Q: The target is a YdhG-like domain-containing protein from the Terrabacteria group.

Target sequence: MPDLPAVHAELRRRLSVHEDAFLVSDNLTDANTAASHKVDEPSPDTYVLLGAPTDRYPDGQLFASVRIGKRYVSYHLMSVYMSPEEPTISPELTRRRQGKSCFNFTRVDDALFDELADLTDRGRDLYEAEGLLRR

Starting minibinder: MKIYRFYIYNLDDADPDDRKPVYSETVDEETAKKIFELAKKTGVFFSFFGAYIFFVRLDGNLYYFEFEEIKQ

Predicted complex (target, then binder):
């Protein structure tokens, strides 16, 4: 039986180093303040980092999130869309990728989590360059 | 004339050994814009660096829609 809370805790711990640059939320619905419907509820199983809205992106901007699902923990990283080239990531991390911006895990894997943390660090730099950090 | 490819992923209850979308389709710009307008009314939607993304909860599952412009 996978230990999804342990997976979530380790990903959240690594992601939380960026709390000085973003707004923290426990509800994915907060990622877009113009939404007319709830897509989620506040939950300790959901950890979200939000950038600041800009004139170009006036609805709050999701940076990253970690969420416990029914079968796996999902890590969402929106900065992947900002690169014109595919990021260089290991074949092992690629096997966890769903769509472009989501990575799913059923077990703790420190090497993959460290690789994902490096990708996230680069994503923060991209957000800073575009004025998307919170101010 | 812009062409979009969209993908639907079940974030809650997908097969952990199969990362494929539960649905995908290539649509023209007119069709994509109709879907974007519906998404703005029913989910969390945003446009980001040429991608259009939204999350919606249907029947207890969270779904992630991803649209990408196909550059010719």
């Amino acid at each position: 039986m996978p230990d999804l809370p342990a997976v979530h805790a380790e990903l959240r711990r690594r992601l939380s180093v960026h709390e000085d640059a973003f707004l923290v939320s426990d509800n994915l619905t907060d990622a877009n303040t113009a939404a007319s419907h709830k897509v989620d509820e506040p939950s300790p199983d959901t950890y979200v980092l939000l950038g600041a809205p800009t004139d170009r992106y006036p609805d709050g901007q999701l940076f990253a999130s970690v969420r416990i699902g029914k079968r796996y923990v999902s890590y969402h990283l929106m900065s992947v869309y900002m690169s014109p080239e595919e990021p260089t990531i290991s074949p092992e991390l690629t096997r966890r990728r769903q769509g472009k911006s989501c990575f799913n895990f059923t077990r703790v894997d420190d090497a993959l989590f460290d690789e994902l943390a490096d990708l996230t660090d680069r994503g923060r730099d991209l957000y800073e360059a575009e004025g998307l950090l919170r101010r | 004339m812009k062409i979009y490819r969209f993908y639907i992923y079940n974030l809650d209850d997908a097969d952990p050994d199969d990362r494929k979308p539960v649905y995908s389709e290539t649509v023209d710009e007119e069709t994509a814009k109709k879907i974007f307008e519906l998404a703005k009314k029913t989910g969390v939607f945003f446009s980001f660096f040429g991608a259009y993304i939204f999350f919606v909860r249907l029947d207890g599952n969270l779904y992630y829609f991803e649209f990408e412009e196909i550059k010719q």

A: Every structure and effect on binding here is a computer prediction, not a measurement.

Q: What happens with leucine in place of the binder's Phe55 and lysine in place of Asn61?

A: The modelled interaction gets weaker. Phe55 rests against the target's Leu28, Leu62 and His76, whereas the smaller leucine reaches only Leu28. Lysine also forfeits Asn61's hydrogen bond to target Lys70, so either change could be responsible.

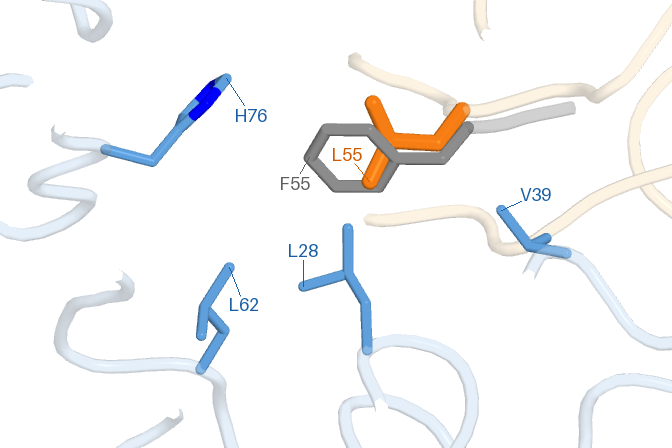
Leucine in place of Phe55 near target Leu28, Leu62 and His76, with the old side chain gray, the new one orange and target residues blue. Dashes in these pictures mark polar contacts in a single prediction; only those that persist from model to model count as bonds in the text.

Q: And glutamine in place of Phe55, with tryptophan in place of Glu68?

A: This is predicted to destabilize the complex severely. No reliable bound arrangement emerges, so the new contacts are unknown. A polar amide may suit the target's leucines poorly, and tryptophan cannot reproduce Glu68's salt bridge to target Lys100.

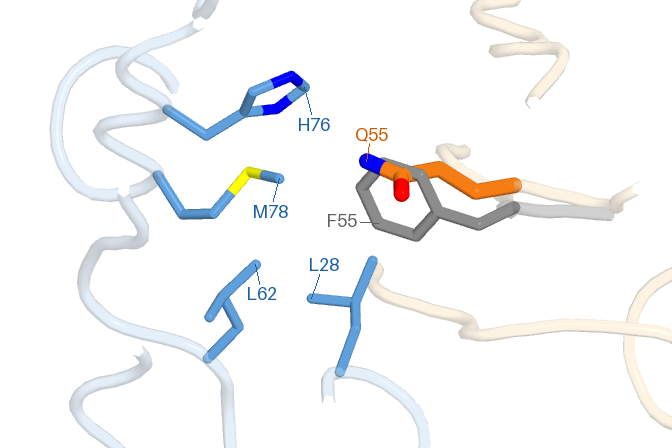
Glutamine in place of Phe55, with target Leu28, Leu62, His76 and Met78.

Q: What about glycine in place of Ala14 and valine in place of Glu68?

A: The pair is predicted to be harmless, with no gain, so the parent stays. Glycine gives up most of alanine's contact with target Tyr72, and valine loses the salt bridge to target Lys100. Neither contact seems essential.

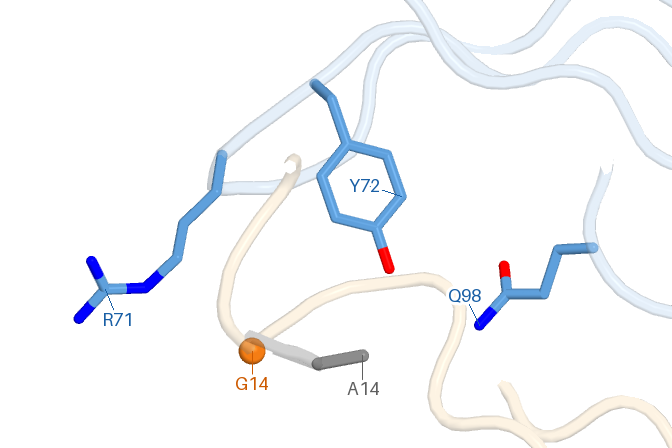
Glycine in place of Ala14, with target Arg71, Tyr72 and Gln98.

Q: Suppose there is isoleucine in place of Ala14 and leucine in place of Glu66?

A: The modelled interaction gets much weaker, and the binder's placement becomes uncertain. Leucine cannot make Glu66's hydrogen bonds to target Tyr81 and the Lys100 backbone, while isoleucine might crowd target Tyr72. Both explanations are tentative.

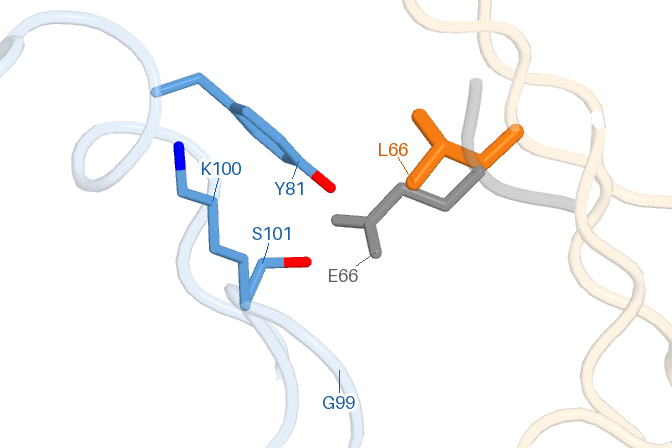
Leucine in place of Glu66, with target Tyr81, Gly99, Lys100 and Ser101.

Q: How does the variant with valine in place of Ile53 and alanine in place of Glu66 fare?

A: It is predicted to be harmful. Valine preserves isoleucine's contacts with target Met78 and Tyr81, but alanine loses the glutamate's hydrogen bonds and only grazes Tyr81. That makes position 66 the likelier cause, even though binder Glu68 now bonds to Tyr81.

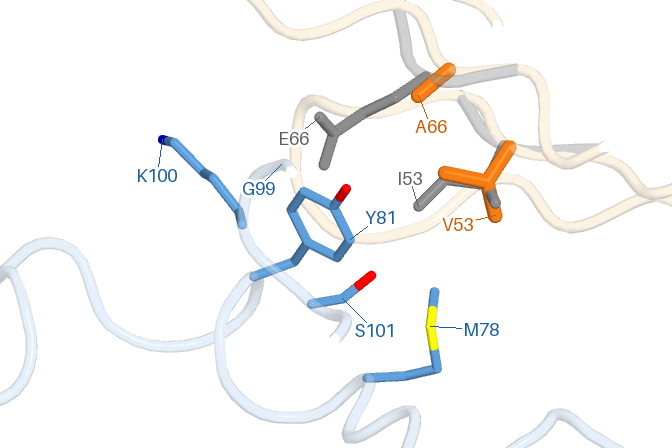
Alanine in place of Glu66 and valine in place of Ile53, with target Met78, Tyr81 and Lys100.

Q: What about threonine in place of Phe48 and tryptophan in place of Ile53?

A: The modelled interaction weakens. Phe48 nestles among the target's Tyr57, Gln61, Met78, Met82, Tyr127 and Leu132, a largely hydrophobic pocket that little threonine cannot fill. Tryptophan keeps isoleucine's partners and adds a hydrogen bond to target Tyr81, so the vacated pocket is the more obvious suspect.

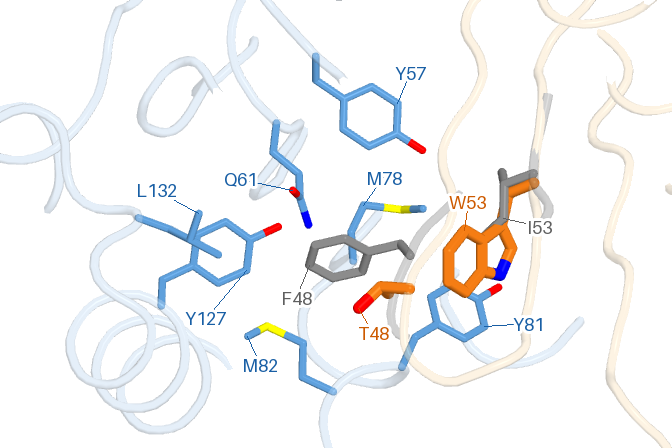
Threonine in place of Phe48 and tryptophan in place of Ile53, with target Tyr57, Met78, Tyr81 and Met82.

Q: And asparagine in place of Arg19, with glutamate in place of Ser47?

A: These changes are predicted to stabilize the complex, and the variant becomes the parent. Asparagine keeps the hydrogen bond to the backbone of target Arg95 without laying a positive side chain against Arg95 and Arg97, which may ease repulsion. Glutamate, like serine, only skims target Tyr57. The credit cannot be divided between them.

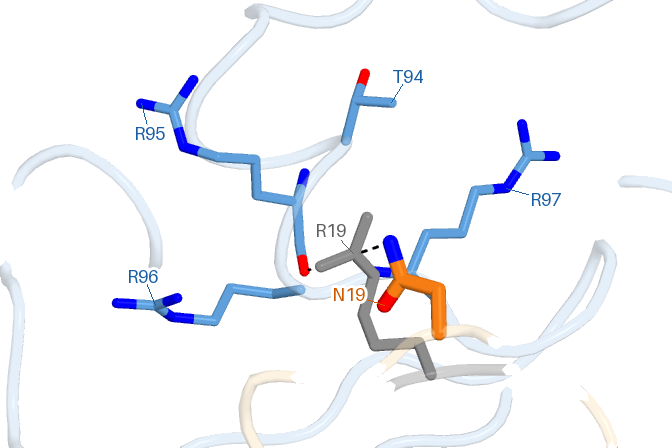
Asparagine in place of Arg19, with target Arg95, Arg96 and Arg97.

Q: What comes of serine in place of Phe55 and threonine in place of Tyr64?

A: The modelled interaction is weaker than the parent's. Both rings lean on target His76, and Tyr64 also hydrogen-bonds to target Tyr81 and Ser101. Neither short replacement keeps a lasting contact, probably leaving this surface uncovered.

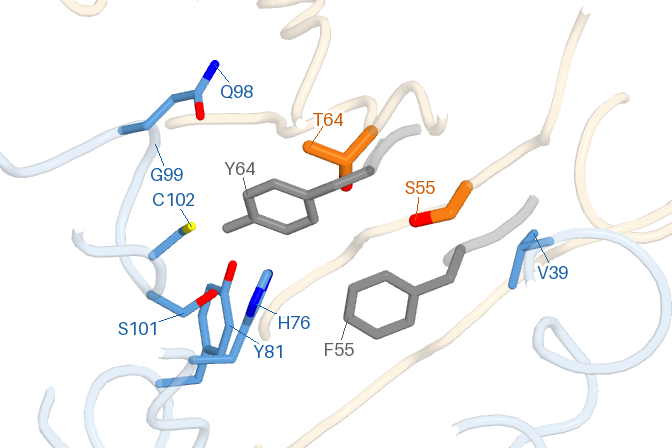
Threonine in place of Tyr64 and serine in place of Phe55, with target His76, Tyr81 and Ser101.

Q: What about phenylalanine in place of Tyr9 and isoleucine in place of Thr42?

A: The modelled interaction is essentially unchanged, and neither is kept. Phenylalanine lies against target Gln98 and Gly99 just as tyrosine does, suggesting that the hydroxyl is dispensable. Position 42 merely brushes target His37 either way.

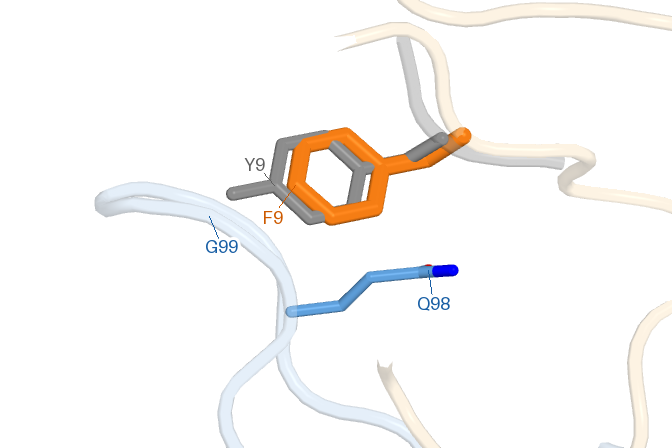
Phenylalanine in place of Tyr9, with target Gln98 and Gly99.

Q: And phenylalanine in place of the binder's Leu62, with histidine in place of Glu66?

A: That is predicted to destabilize the complex. Phenylalanine keeps leucine's contact with target Arg67 and also reaches Leu28 and Val39. Histidine still touches target Lys100 but loses the hydrogen bonds to its backbone and to Tyr81. Glutamate again looks valuable, though the new ring may share the blame.

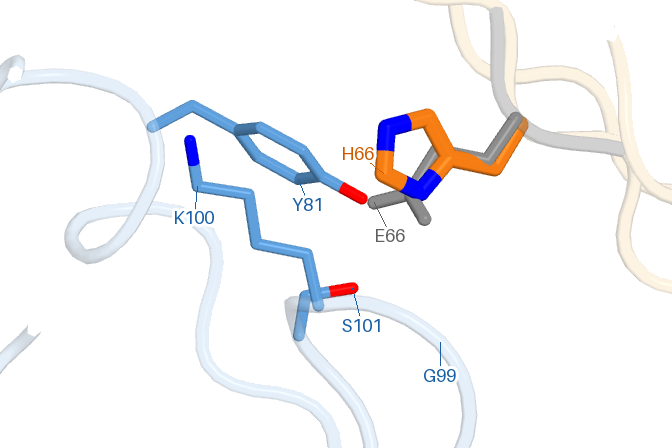
Histidine in place of Glu66, with target Tyr81, Gly99, Lys100 and Ser101.

Q: What happens with isoleucine in place of Thr42 and phenylalanine in place of Tyr64?

A: The modelled interaction gets stronger, making this the new parent. Isoleucine remains peripheral and brought no gain alongside Phe9, which hints at Phe64. Yet that ring loses the hydrogen bonds to target Tyr81 and Ser101 and only lightly touches His76. Binder Leu11 shifts from target Cys102 to His76, but the contacts do not really explain the improvement.

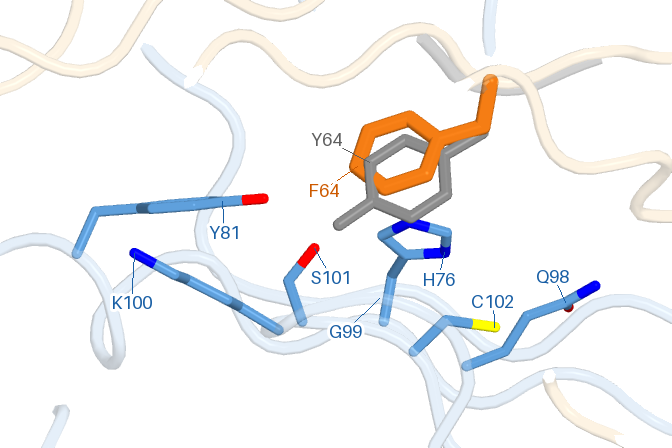
Phenylalanine in place of Tyr64, with target His76, Tyr81, Ser101 and Cys102.

Q: How about glutamine in place of Ile42 and asparagine in place of Val44?

A: The prediction is that they are harmful. Val44 fits against target Thr29, Asn32 and Val39, while asparagine retains only Asn32. Glutamine stays at the fringe, so losing valine's nonpolar contact seems the likelier cause.

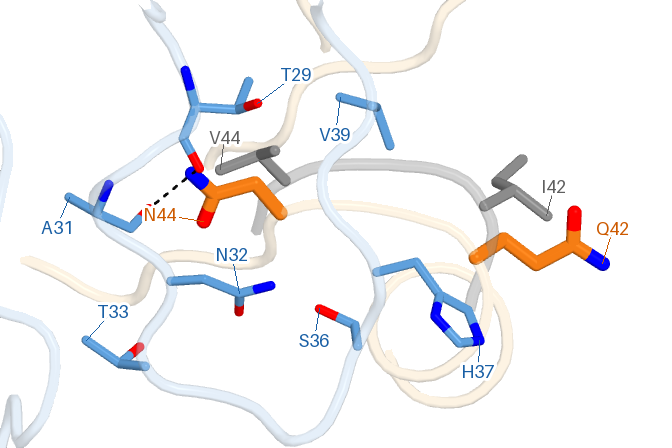
Asparagine in place of Val44 and glutamine in place of Ile42, with target Thr29, Asn32, His37 and Val39.

Q: And glycine in place of Ala14, with lysine in place of Arg57?

A: This variant is predicted to be helpful, and both changes pass into the parent. Lysine drops arginine's hydrogen bond to the backbone of target Val39 but keeps the salt bridge to Asp40, and no longer brings a positive charge close to Arg67. Glycine loosens its own hold on target Tyr72, while binder Asp13 gains a backbone hydrogen bond there. Reduced repulsion and a resettled loop could both contribute.

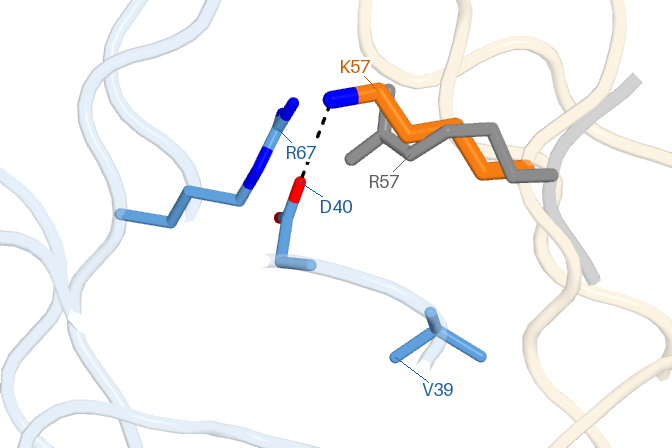
Lysine in place of Arg57, with target Val39, Asp40 and Arg67.

Q: What about phenylalanine in place of Tyr9 and tyrosine in place of Lys40?

A: The modelled interaction gets far weaker. Phe9 keeps the usual contacts and was tolerated earlier, so suspicion falls on Tyr40. Where lysine grazes target Ser36, tyrosine hydrogen-bonds to target Arg56, and binder Phe48 loses touch with target Tyr57. The ring may disturb how the binder sits.

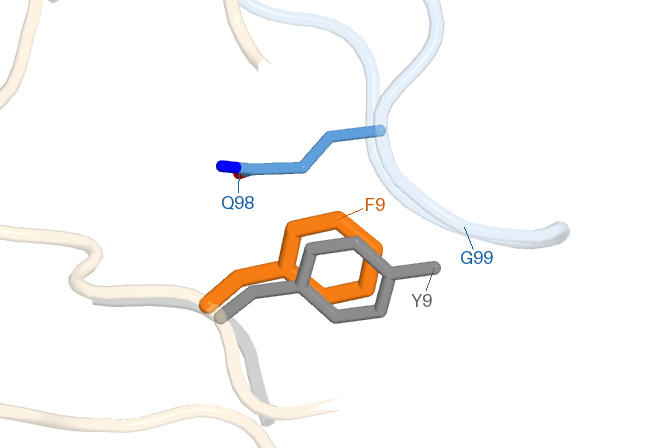
Phenylalanine in place of Tyr9, with target Gln98 and Gly99.

Q: Suppose there is leucine in place of Tyr9 and valine in place of Phe45?

A: The pair is predicted to be very harmful. Leucine still meets target Gln98 and Gly99, though without a flat ring. Position 45 loses its backbone hydrogen bond to target Asn32, and binder Pro16 leaves target Tyr72 and Asn104. These shifts do not clearly account for so large an effect.

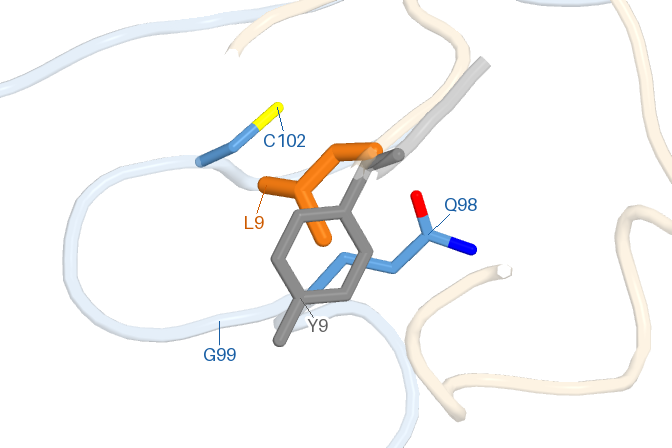
Leucine in place of Tyr9, with target Gln98, Gly99 and Cys102.

Q: And phenylalanine in place of Leu11, with leucine in place of Phe49?

A: They are predicted to destabilize the complex greatly. Phe11 presses more firmly than leucine against target His76 and Cys102, but position 49 loses target Arg56, Tyr57 and Glu130, touching just Met82 and Ser83. The missing ring at 49 may be costly, or the added one may crowd its neighbours.

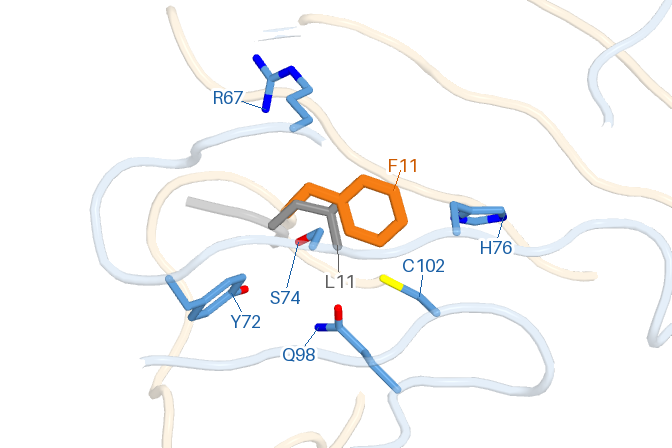
Phenylalanine in place of Leu11, with target Tyr72, Ser74, His76 and Cys102.

Q: What about leucine in place of Ala39 and valine in place of Ile53?

A: The modelled interaction holds about level, and the parent stays. Binder position 39 makes no lasting contact either way, and valine still meets target Met78 and Tyr81. This supports blaming Ala66 for the earlier loss with Val53.

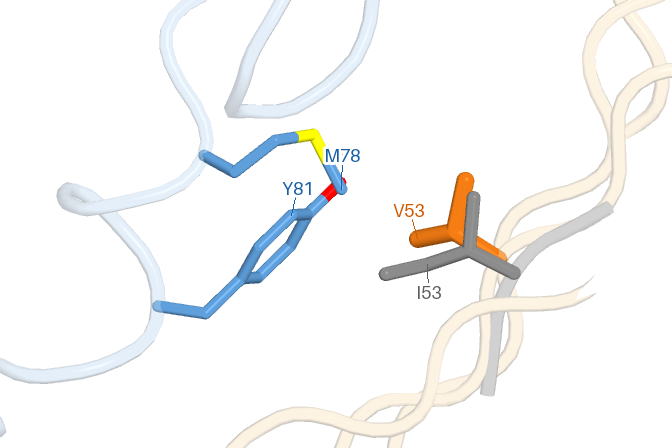
Valine in place of Ile53, with target Met78 and Tyr81.

Q: How does tyrosine in place of Lys40 fare with valine in place of Glu68?

A: The modelled interaction weakens sharply. Valine touches target Lys100, where this parent's glutamate has no stable contact, and it was tolerated before. Tyrosine only brushes target Ala34, Ala35, Ser36 and Arg56, but binder Phe48 again loses target Tyr57. Tyr40 is the likely cause, perhaps by displacing the binder.

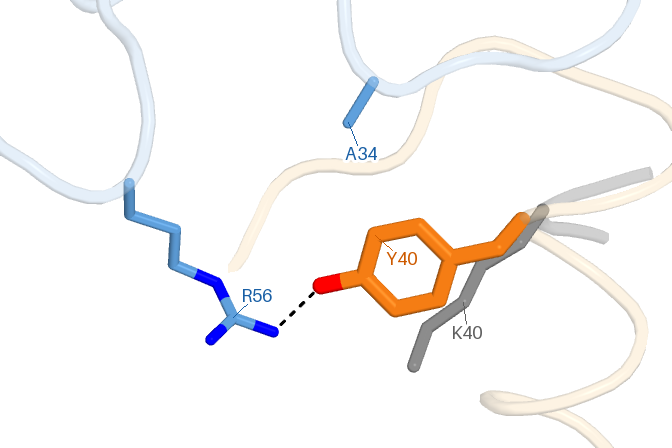
Tyrosine in place of Lys40, with target Ala34 and Arg56.

Q: And phenylalanine in place of Tyr9, with glutamine in place of Phe46?

A: This is predicted to be harmless, but no better, so it is not kept. Phe9 holds its usual position. Glutamine trades the ring's contacts with target Ala31, Leu62 and Met78 for Tyr57, Gln61 and hydrogen bonds to the Gly60 and Leu62 backbone, which may compensate.

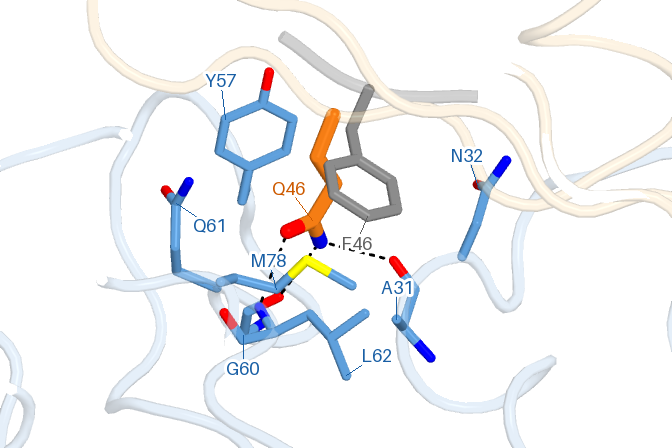
Glutamine in place of Phe46, with target Ala31, Gly60, Gln61, Leu62 and Met78.

Q: Which design is best overall?

A: The one carrying Gly14, Asn19, Ile42, Glu47, Lys57 and Phe64. Its interface is confidently modelled, and its predicted interaction is far stronger than the starting design's.

Final sequence: MKIYRFYIYNLDDGDPDDNKPVYSETVDEETAKKIFELAKKIGVFFEFFGAYIFFVKLDGNLYFFEFEEIKQ

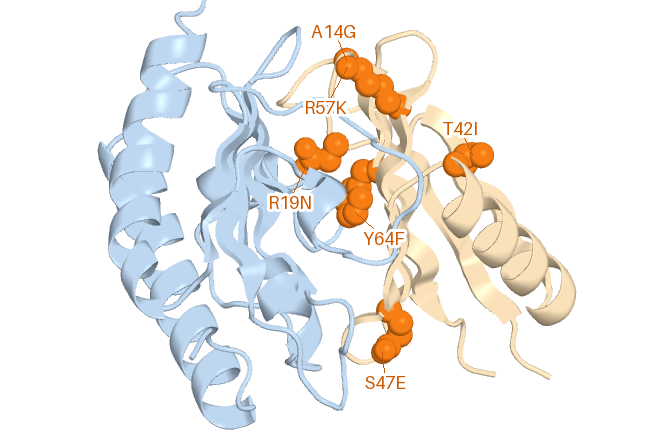
The final complex, with the target pale blue, the binder pale orange and side chains that differ from the start as orange spheres.

Q: What does this target want from a binder?

A: Because the changes come in pairs, single positions are judged by inference. The predictions favor aromatic rings at binder positions 48 and 49, around target Tyr57 and Met82, and at 55 and 64, beside target His76. They favor nonpolar side chains at 44 and 53, and glutamate at 66 for hydrogen bonds to target Tyr81 and Lys100.

Near the target's arginines, they favor keeping positive charge at a distance, with neutral Asn19 and with Lys57 paired to target Asp40. Binder Asp12, Asp13 and Asp17 form salt bridges with target Arg67, Arg71 and Arg96, though no variant tests them.

Position 9 accepts either tyrosine or phenylalanine, 46 tolerates glutamine, and 68 can do without its charge. The predictions argue against tyrosine at 40, replacing Glu66, and shrinking the rings at 48, 49 or 55.